A tyrosine on a strand of the target, a bacterial HNH nuclease domain-containing protein, offers its ring amid lysines and arginines. Facing it is a helical, 71-residue minibinder. Every structure and binding outcome here is computed, not measured.

Target sequence: MGSMKYINLVKGNRTKVDNEDYERLKHYTWYWNKPGYARRYIKYSGGRKTIYLHREIMNTPEGLITDHINRDKLDNRKSNLRIVSYSENGFNRKPDTNNGSGYLGVGWNKAMEKWRVQIEVLGTCVHVGFFDDPKVASEAYRSRKKRWWL

Starting binder: NRMTIKEIEEKVLAEARRQFADKTPDELFPMMVELQEEEMYANGYDPEDADPNFDDELNELIDELEEEARQ

The predicted pose of the binder on its target:
């Protein structure tokens, strides 16, 4: 017997979950838009609220993040999930996919027409600089992050 | 220049106001959350970085619109 099951998502596709999570969560309607997170909605006396599947599985505390270790947002097995602070999340956070760089902390700034480097230190985002070459920007990110940790 | 998270929220709330006449709150709420996520991705953000109060702001707007419709 497999250790996992699939929950079907609205508009097609499916997400991997552990068998125990499948049994308790299969009865809800789970929504998904690529490349997003699986989510459901609850109704309460003050309105409606969005519940993310990965946070529901891990019972993520308010103020913390549940991260996907392999970056597959549809792999919601507990072995692929970890609860982290904002500082720890920066190490496994995917590059900004809308910028096209592929490098941590490096994003395209349309107004400057350059690559912008930012680094998160203890929950604060620090601007490092603007660069023409995303590889040079990535080197600046690594160099500045090393100095901050020393 | 990409929109800020606050500007994205304002855009989505404005769209909710435009769509209200044609949608129930149960239809409108998920549609606007979906739009907000799409705008976040288009501007290079992770939706988990969204303003944690967005659901509450959307609920408040829907309540306001329902009250206006009763008058």
């Amino acid at each position: 017997m497999g250790s996992m099951k699939y929950i079907n998502l609205v508009k097609g596709n499916r997400t991997k979950v552990d068998n125990e999570d499948y049994e308790r969560l299969k009865h809800y309607t789970w929504y998904w838009n690529k490349p997003g997170y699986a989510r459901r909605y609850i109704k309460y006396s003050g309105g409606r609220k969005t519940i993310y599947l990965h946070r529901e599985i891990m019972n993520t505390p308010e103020g913390l993040i549940t991260d996907h270790i392999n970056r597959d947002k549809l792999d919601n097995r507990k072995s692929n999930l970890r609860i982290v602070s904002y500082s720890e999340n920066g190490f496994n956070r995917k590059p900004d996919t809308n910028n096209g760089s592929g490098y941590l902390g490096v994003g395209w700034n349309k107004a400057m027409e350059k690559w912008r480097v930012q680094i998160e230190v203890l929950g604060t985002c620090v601007h490092v600089g603007f660069f023409d070459d995303p590889k040079v920007a990535s080197e600046a990110y690594r160099s500045r992050k090393k100095r901050w940790w020393l | 220049n990409r929109m800020t998270i606050k500007e994205i929220e304002e855009k989505v709330l404005a769209e909710a106001r435009r769509q209200f006449a044609d949608k129930t709150p149960d239809e409108l709420f998920p549609m606007m959350v979906e739009l907000q996520e799409e705008e976040m991705y288009a501007n290079g953000y992770d939706p988990e970085d969204a303003d944690p109060n967005f659901d509450d702001e959307l609920n408040e707007l829907i309540d306001e619109l329902e009250e206006e419709a009763r008058q």

At the start, binder Phe29, Pro30 and Val33 in helix 2 gather around that ring, target Tyr41. Mutations always refer to the binder, and each round builds on the incumbent, the best design so far.

Round 1. The predicted outcome of P30F/E48F/D55L is a loss of binding. In helix 3, Glu48 gives up a salt bridge to target Arg55 and a hydrogen bond to His54, and Asp55 its hydrogen bonds to target Thr50. Pro30 is replaced too. No reliable pose emerges, and the three effects cannot be separated.

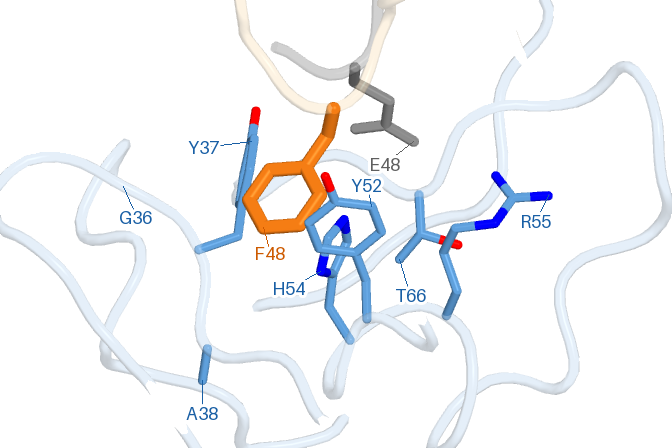
E48F overlaid on the earlier pose, with the old side chain gray, the new one orange, and target residues including Tyr37, His54 and Arg55 blue. In every panel, a dashed line is a polar contact in that particular model; the description keeps to bonds found in a majority of the models.

Round 2. With F29P/N43S/E48L, the binder is expected to bind far less readily. Phe29 had rested against target Tyr41, Arg48 and Lys49, while Asn43 had no lasting partner. The pose is uncertain, but proline may distort helix 2, and leucine cannot replace Glu48's polar bonds.

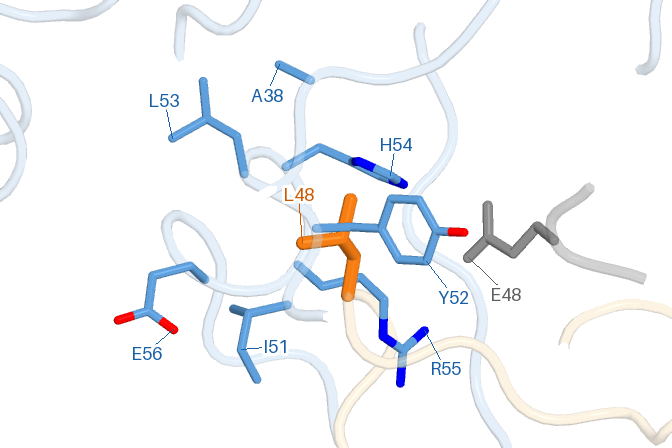
E48L overlaid on the earlier pose, near target Tyr52, His54 and Arg55.

Round 3. Basically, R2N/D26F pushes predicted binding downward. Loop residue Arg2 only grazed target Asp96, whereas Asp26 in helix 2 paired with target Lys43 and Arg48. Losing those salt bridges may matter, though there is no dependable pose to check.

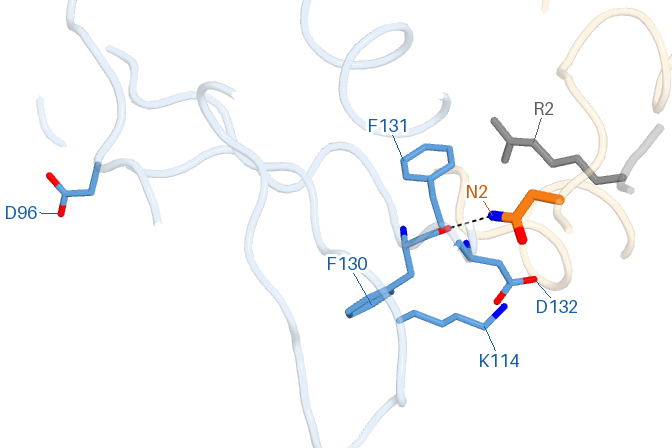
R2N with target Asp96, Lys114 and Phe130.

Round 4. The modelled outcome of D49V is a large gain in binding. This helix 3 position trades a salt bridge with target Arg93 for nonpolar contact with Ile65. The binder shifts, settling Glu48 against target His54 and Arg55, and Asp55 against target Lys49, while binder Tyr41 loses a hydrogen bond to the backbone of target Pro35. Valine is easier to bury than aspartate, which may allow the closer fit. This becomes the incumbent.

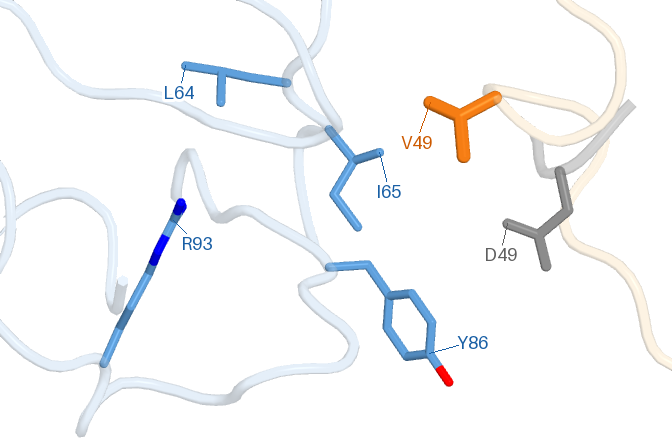
D49V with target Leu64, Ile65, Tyr86 and Arg93.

Round 5. Carrying V33Y/Y41V, the binder is predicted to bind about as before. In helix 2, Tyr33 reaches beyond target Tyr41 to Arg39, Thr50 and Tyr52, hydrogen bonding to the last. Binder position 41 keeps target Pro35 but loses Gly36 and Lys73. Gain and loss may cancel, and the incumbent stays.

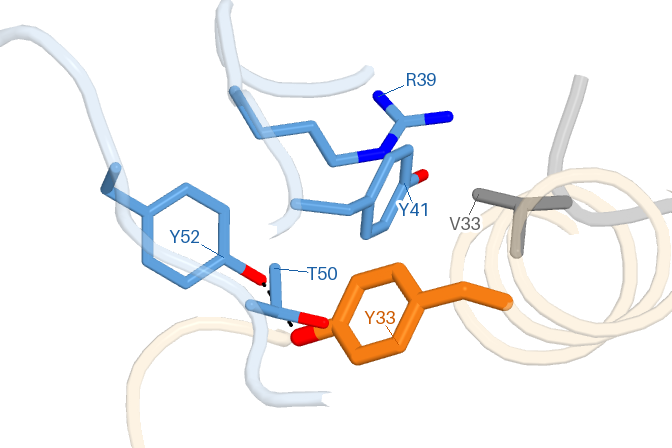
V33Y with target Arg39, Tyr41, Thr50 and Tyr52.

Round 6. D26Y/D46I/P47S pushes computed binding sharply downward. Asp26's salt bridge to target Arg48 goes, as does the hydrogen bond from loop residue Asp46 to target Tyr37. Pro47 hardly met target Tyr52 but may stiffen the loop. Without a trustworthy pose, the cause stays open.

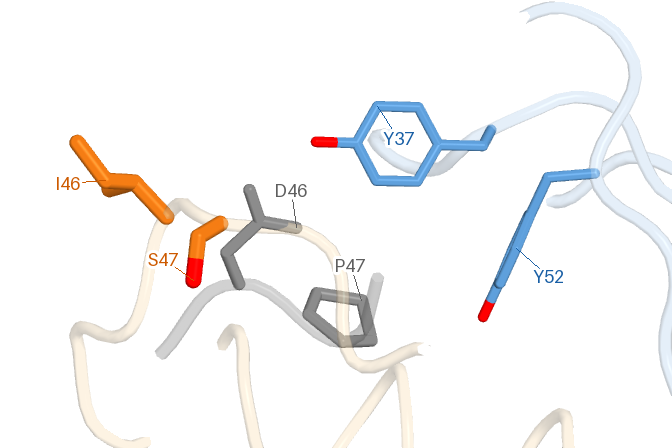
D46I/P47S overlaid on the earlier pose, beside target Tyr37 and Tyr52.

Round 7. The predicted outcome of Y41D is a large loss of binding. The binder's ring covered target Pro35, Gly36 and Lys73; aspartate reaches only Pro35. The pose shifts, and a new salt bridge from Glu34 to target Arg39 does not compensate. A short, charged side chain seems a poor cover for this target loop.

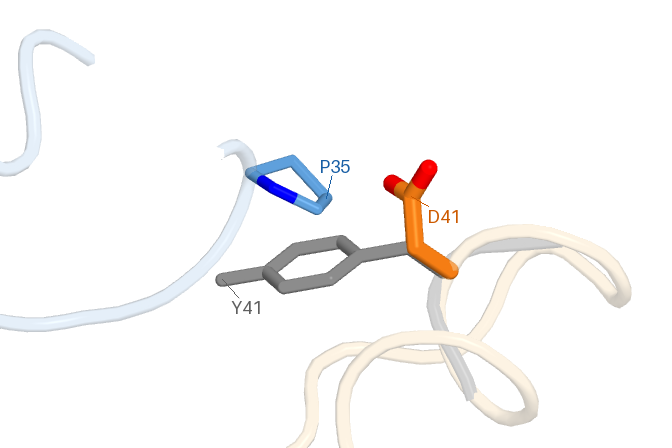
Y41D beside target Pro35, with the old binder overlaid on the new pose.

Round 8. With R2K/D26W/P30K, the binder is now expected to bind more readily. Trp26 replaces the salt bridge to target Arg48 with broad contact across Tyr41, Ile42, Lys43 and Arg48. Lys30 meets target Tyr41 as proline did, and position 2 stays unengaged. As the binder shifts, Asn59 gains a hydrogen bond to target Arg48 and Glu48 eases off target His54. The indole plausibly suits the long aliphatic stems of lysine and arginine, though its effect is not isolated, and the other aromatics tried here belonged to losing combinations. All three mutations carry forward.

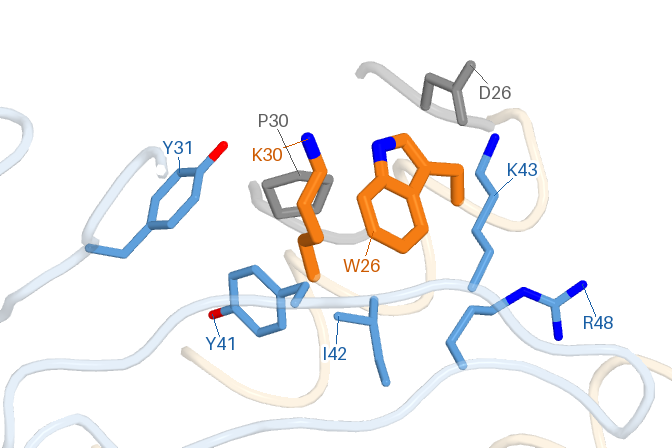
D26W/P30K with target Tyr41, Ile42, Lys43 and Arg48.

Round 9. Basically, F29M/Y41L/E48Y drives predicted binding far downward. The binder loses the ring lying against target Tyr41, the ring over target Pro35 and Gly36, and the charge paired with target Arg55. Any of these could matter, and the variant cannot be placed reliably.

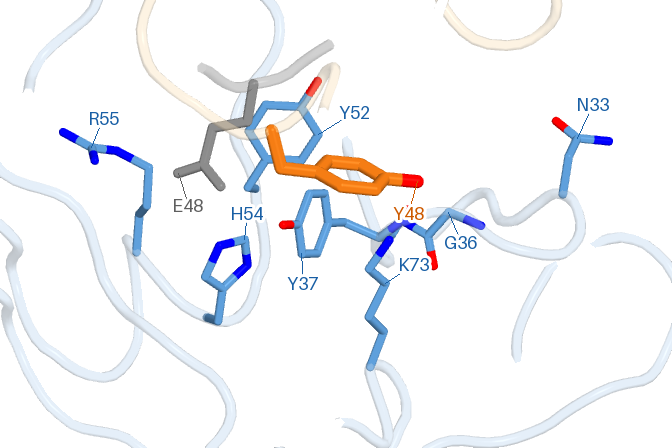
E48Y overlaid on the earlier pose, near target Tyr37, His54 and Arg55.

Round 10. The computed outcome of E48V is a large loss of binding. Glutamate lay against target Tyr37 and Tyr52 while bonding to His54 and Arg55. Valine holds no lasting contact, and the binder docks differently. This lone mutation suggests that Glu48's reach and charge anchor the pose.

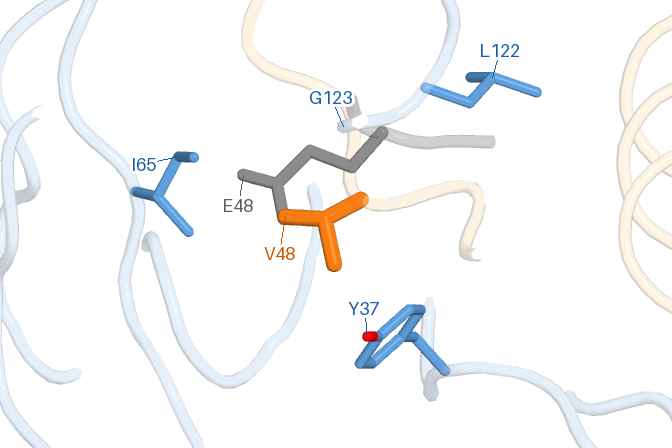
E48V with target Tyr37, Ile65, Leu122 and Gly123, the old binder overlaid on the new pose.

Round 11. Given V33H/N59K, the binder is predicted to bind far less readily. Val33 touched target Tyr41, and Asn59 in helix 3 hydrogen bonded to the backbone and side chain of target Arg48. Lysine might be repelled there, or histidine might fit poorly; no clear pose settles it.

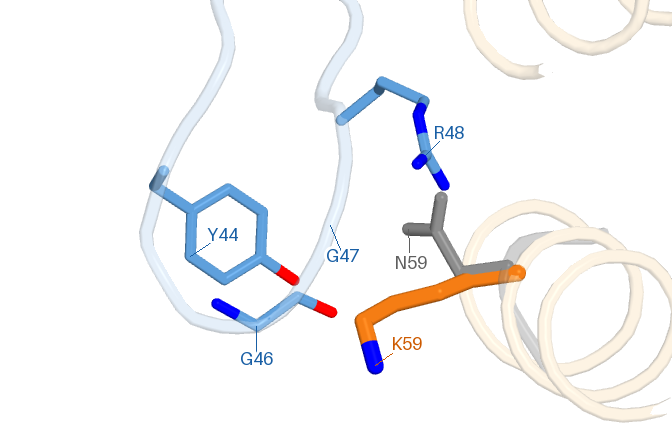
N59K overlaid on the earlier pose, near target Tyr44, Gly47 and Arg48.

Round 12. K30Y/E37D sends modelled binding steeply downward. Position 30 still touches target Tyr41 in a shifted pose. Further along helix 2, Asp37 keeps the salt bridge to target Arg39 but loses glutamate's snug fit against it and the hydrogen bond to target Tyr52. Length may matter as well as charge, although Tyr30 could share the blame.

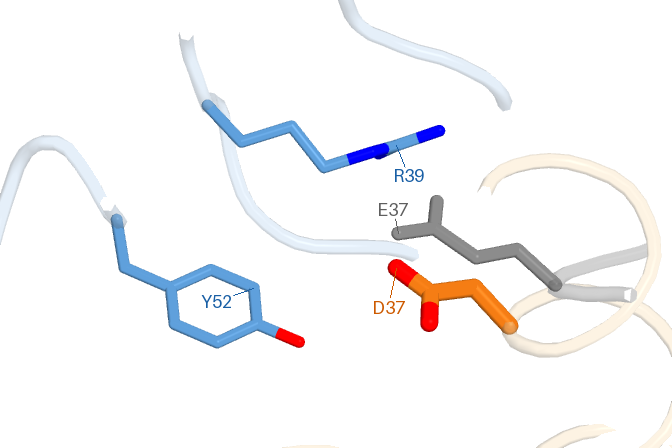
E37D with target Arg39 and Tyr52.

Round 13. The expected outcome of P25K/F29Q/D46T is a large loss of binding. Pro25 in helix 2 only brushed target Arg48, but Phe29 nestled against that strand and Asp46 bonded to target Tyr37. Their removal is a plausible cause, unconfirmed because the pose is unresolved.

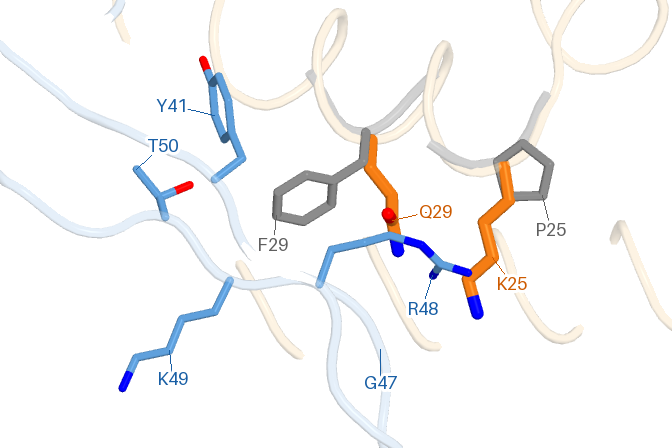
P25K/F29Q overlaid on the earlier pose, near target Tyr41, Arg48 and Lys49.

Round 14. With D22S/D51M, the binder is now predicted to bind more readily. Neither aspartate had a regular target partner, nor does Ser22 in helix 1, but Met51 in helix 3 lies against target Thr50 and Tyr52. The pose adjusts: Glu34 pairs with target Arg39, Pro47 meets target Tyr37, and Glu48 closes on target His54 again. Methionine's added nonpolar contact is the likelier explanation, though untested alone. Both mutations join the incumbent.

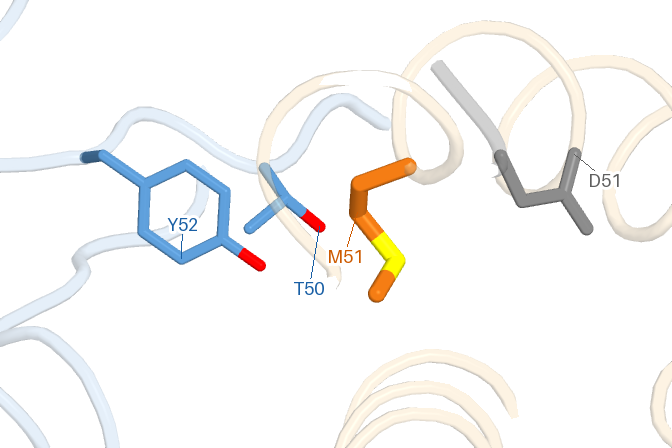
D51M beside target Thr50 and Tyr52, with the old binder overlaid on the new pose.

Round 15. Basically, K30E/N53E/E57K pushes predicted binding downward. Glu30 still meets target Tyr41, and positions 53 and 57 in helix 3 remain off the interface. The mutated residues' contacts explain little, though a shift costs Glu34 its salt bridge to target Arg39.

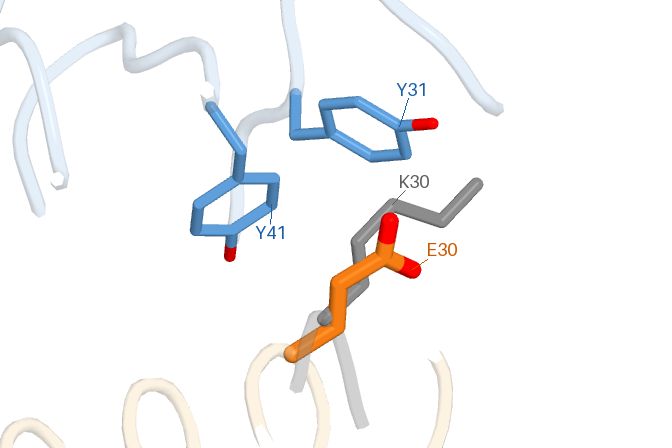
K30E with target Tyr31 and Tyr41.

Round 16. The modelled outcome of E34Y is a loss of binding. Tyrosine at this helix 2 position still touches target Asn33, but the pose shifts, and both the hydrogen bond to Asn33 and the salt bridge to Arg39 vanish. Binder Pro47 and Glu48 also slip off target Tyr37. Bulk apparently cannot replace the carboxylate.

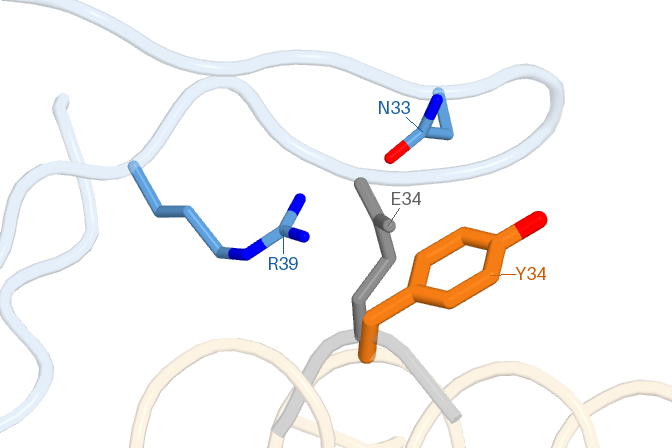
E34Y with target Asn33 and Arg39.

The best design is the round 14 incumbent, R2K/D22S/D26W/P30K/D49V/D51M, with a confidently modelled interface and far better predicted binding than the start.

Final binder: NKMTIKEIEEKVLAEARRQFASKTPWELFKMMVELQEEEMYANGYDPEVAMPNFDDELNELIDELEEEARQ

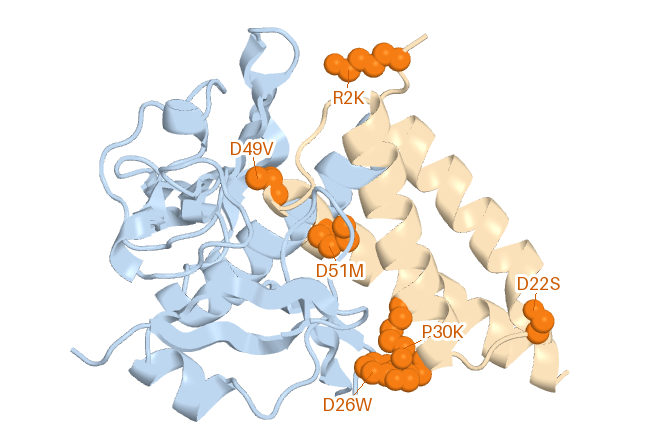
The whole final complex, with the target pale blue, the binder pale orange, and side chains that differ from the start as orange spheres.

The predictions favor a binder that covers the target's exposed rings and aliphatic stems while keeping well-placed acids. In helix 2, that means Trp26 and Phe29, with Lys30 and Val33, around target Tyr41, and the binder's own Tyr41 over target Pro35 and Gly36. In helix 3, they favor nonpolar Val49, which ends up against target Tyr86, and probably Met51 against target Thr50 and Tyr52.

Among polar residues, the clearest support is for Glu48 at target His54 and Arg55, and Glu34 at target Asn33 and Arg39. Combined mutations more tentatively favor keeping Glu37 for target Arg39 and Tyr52, Asp46 for target Tyr37, Asp55 for target Thr50, and Asn59 for target Arg48. The predictions argue against a hydrophobic residue at binder position 48, aspartate at 41 and tyrosine at 34, and less firmly against shortening Glu37 or removing Phe29's ring.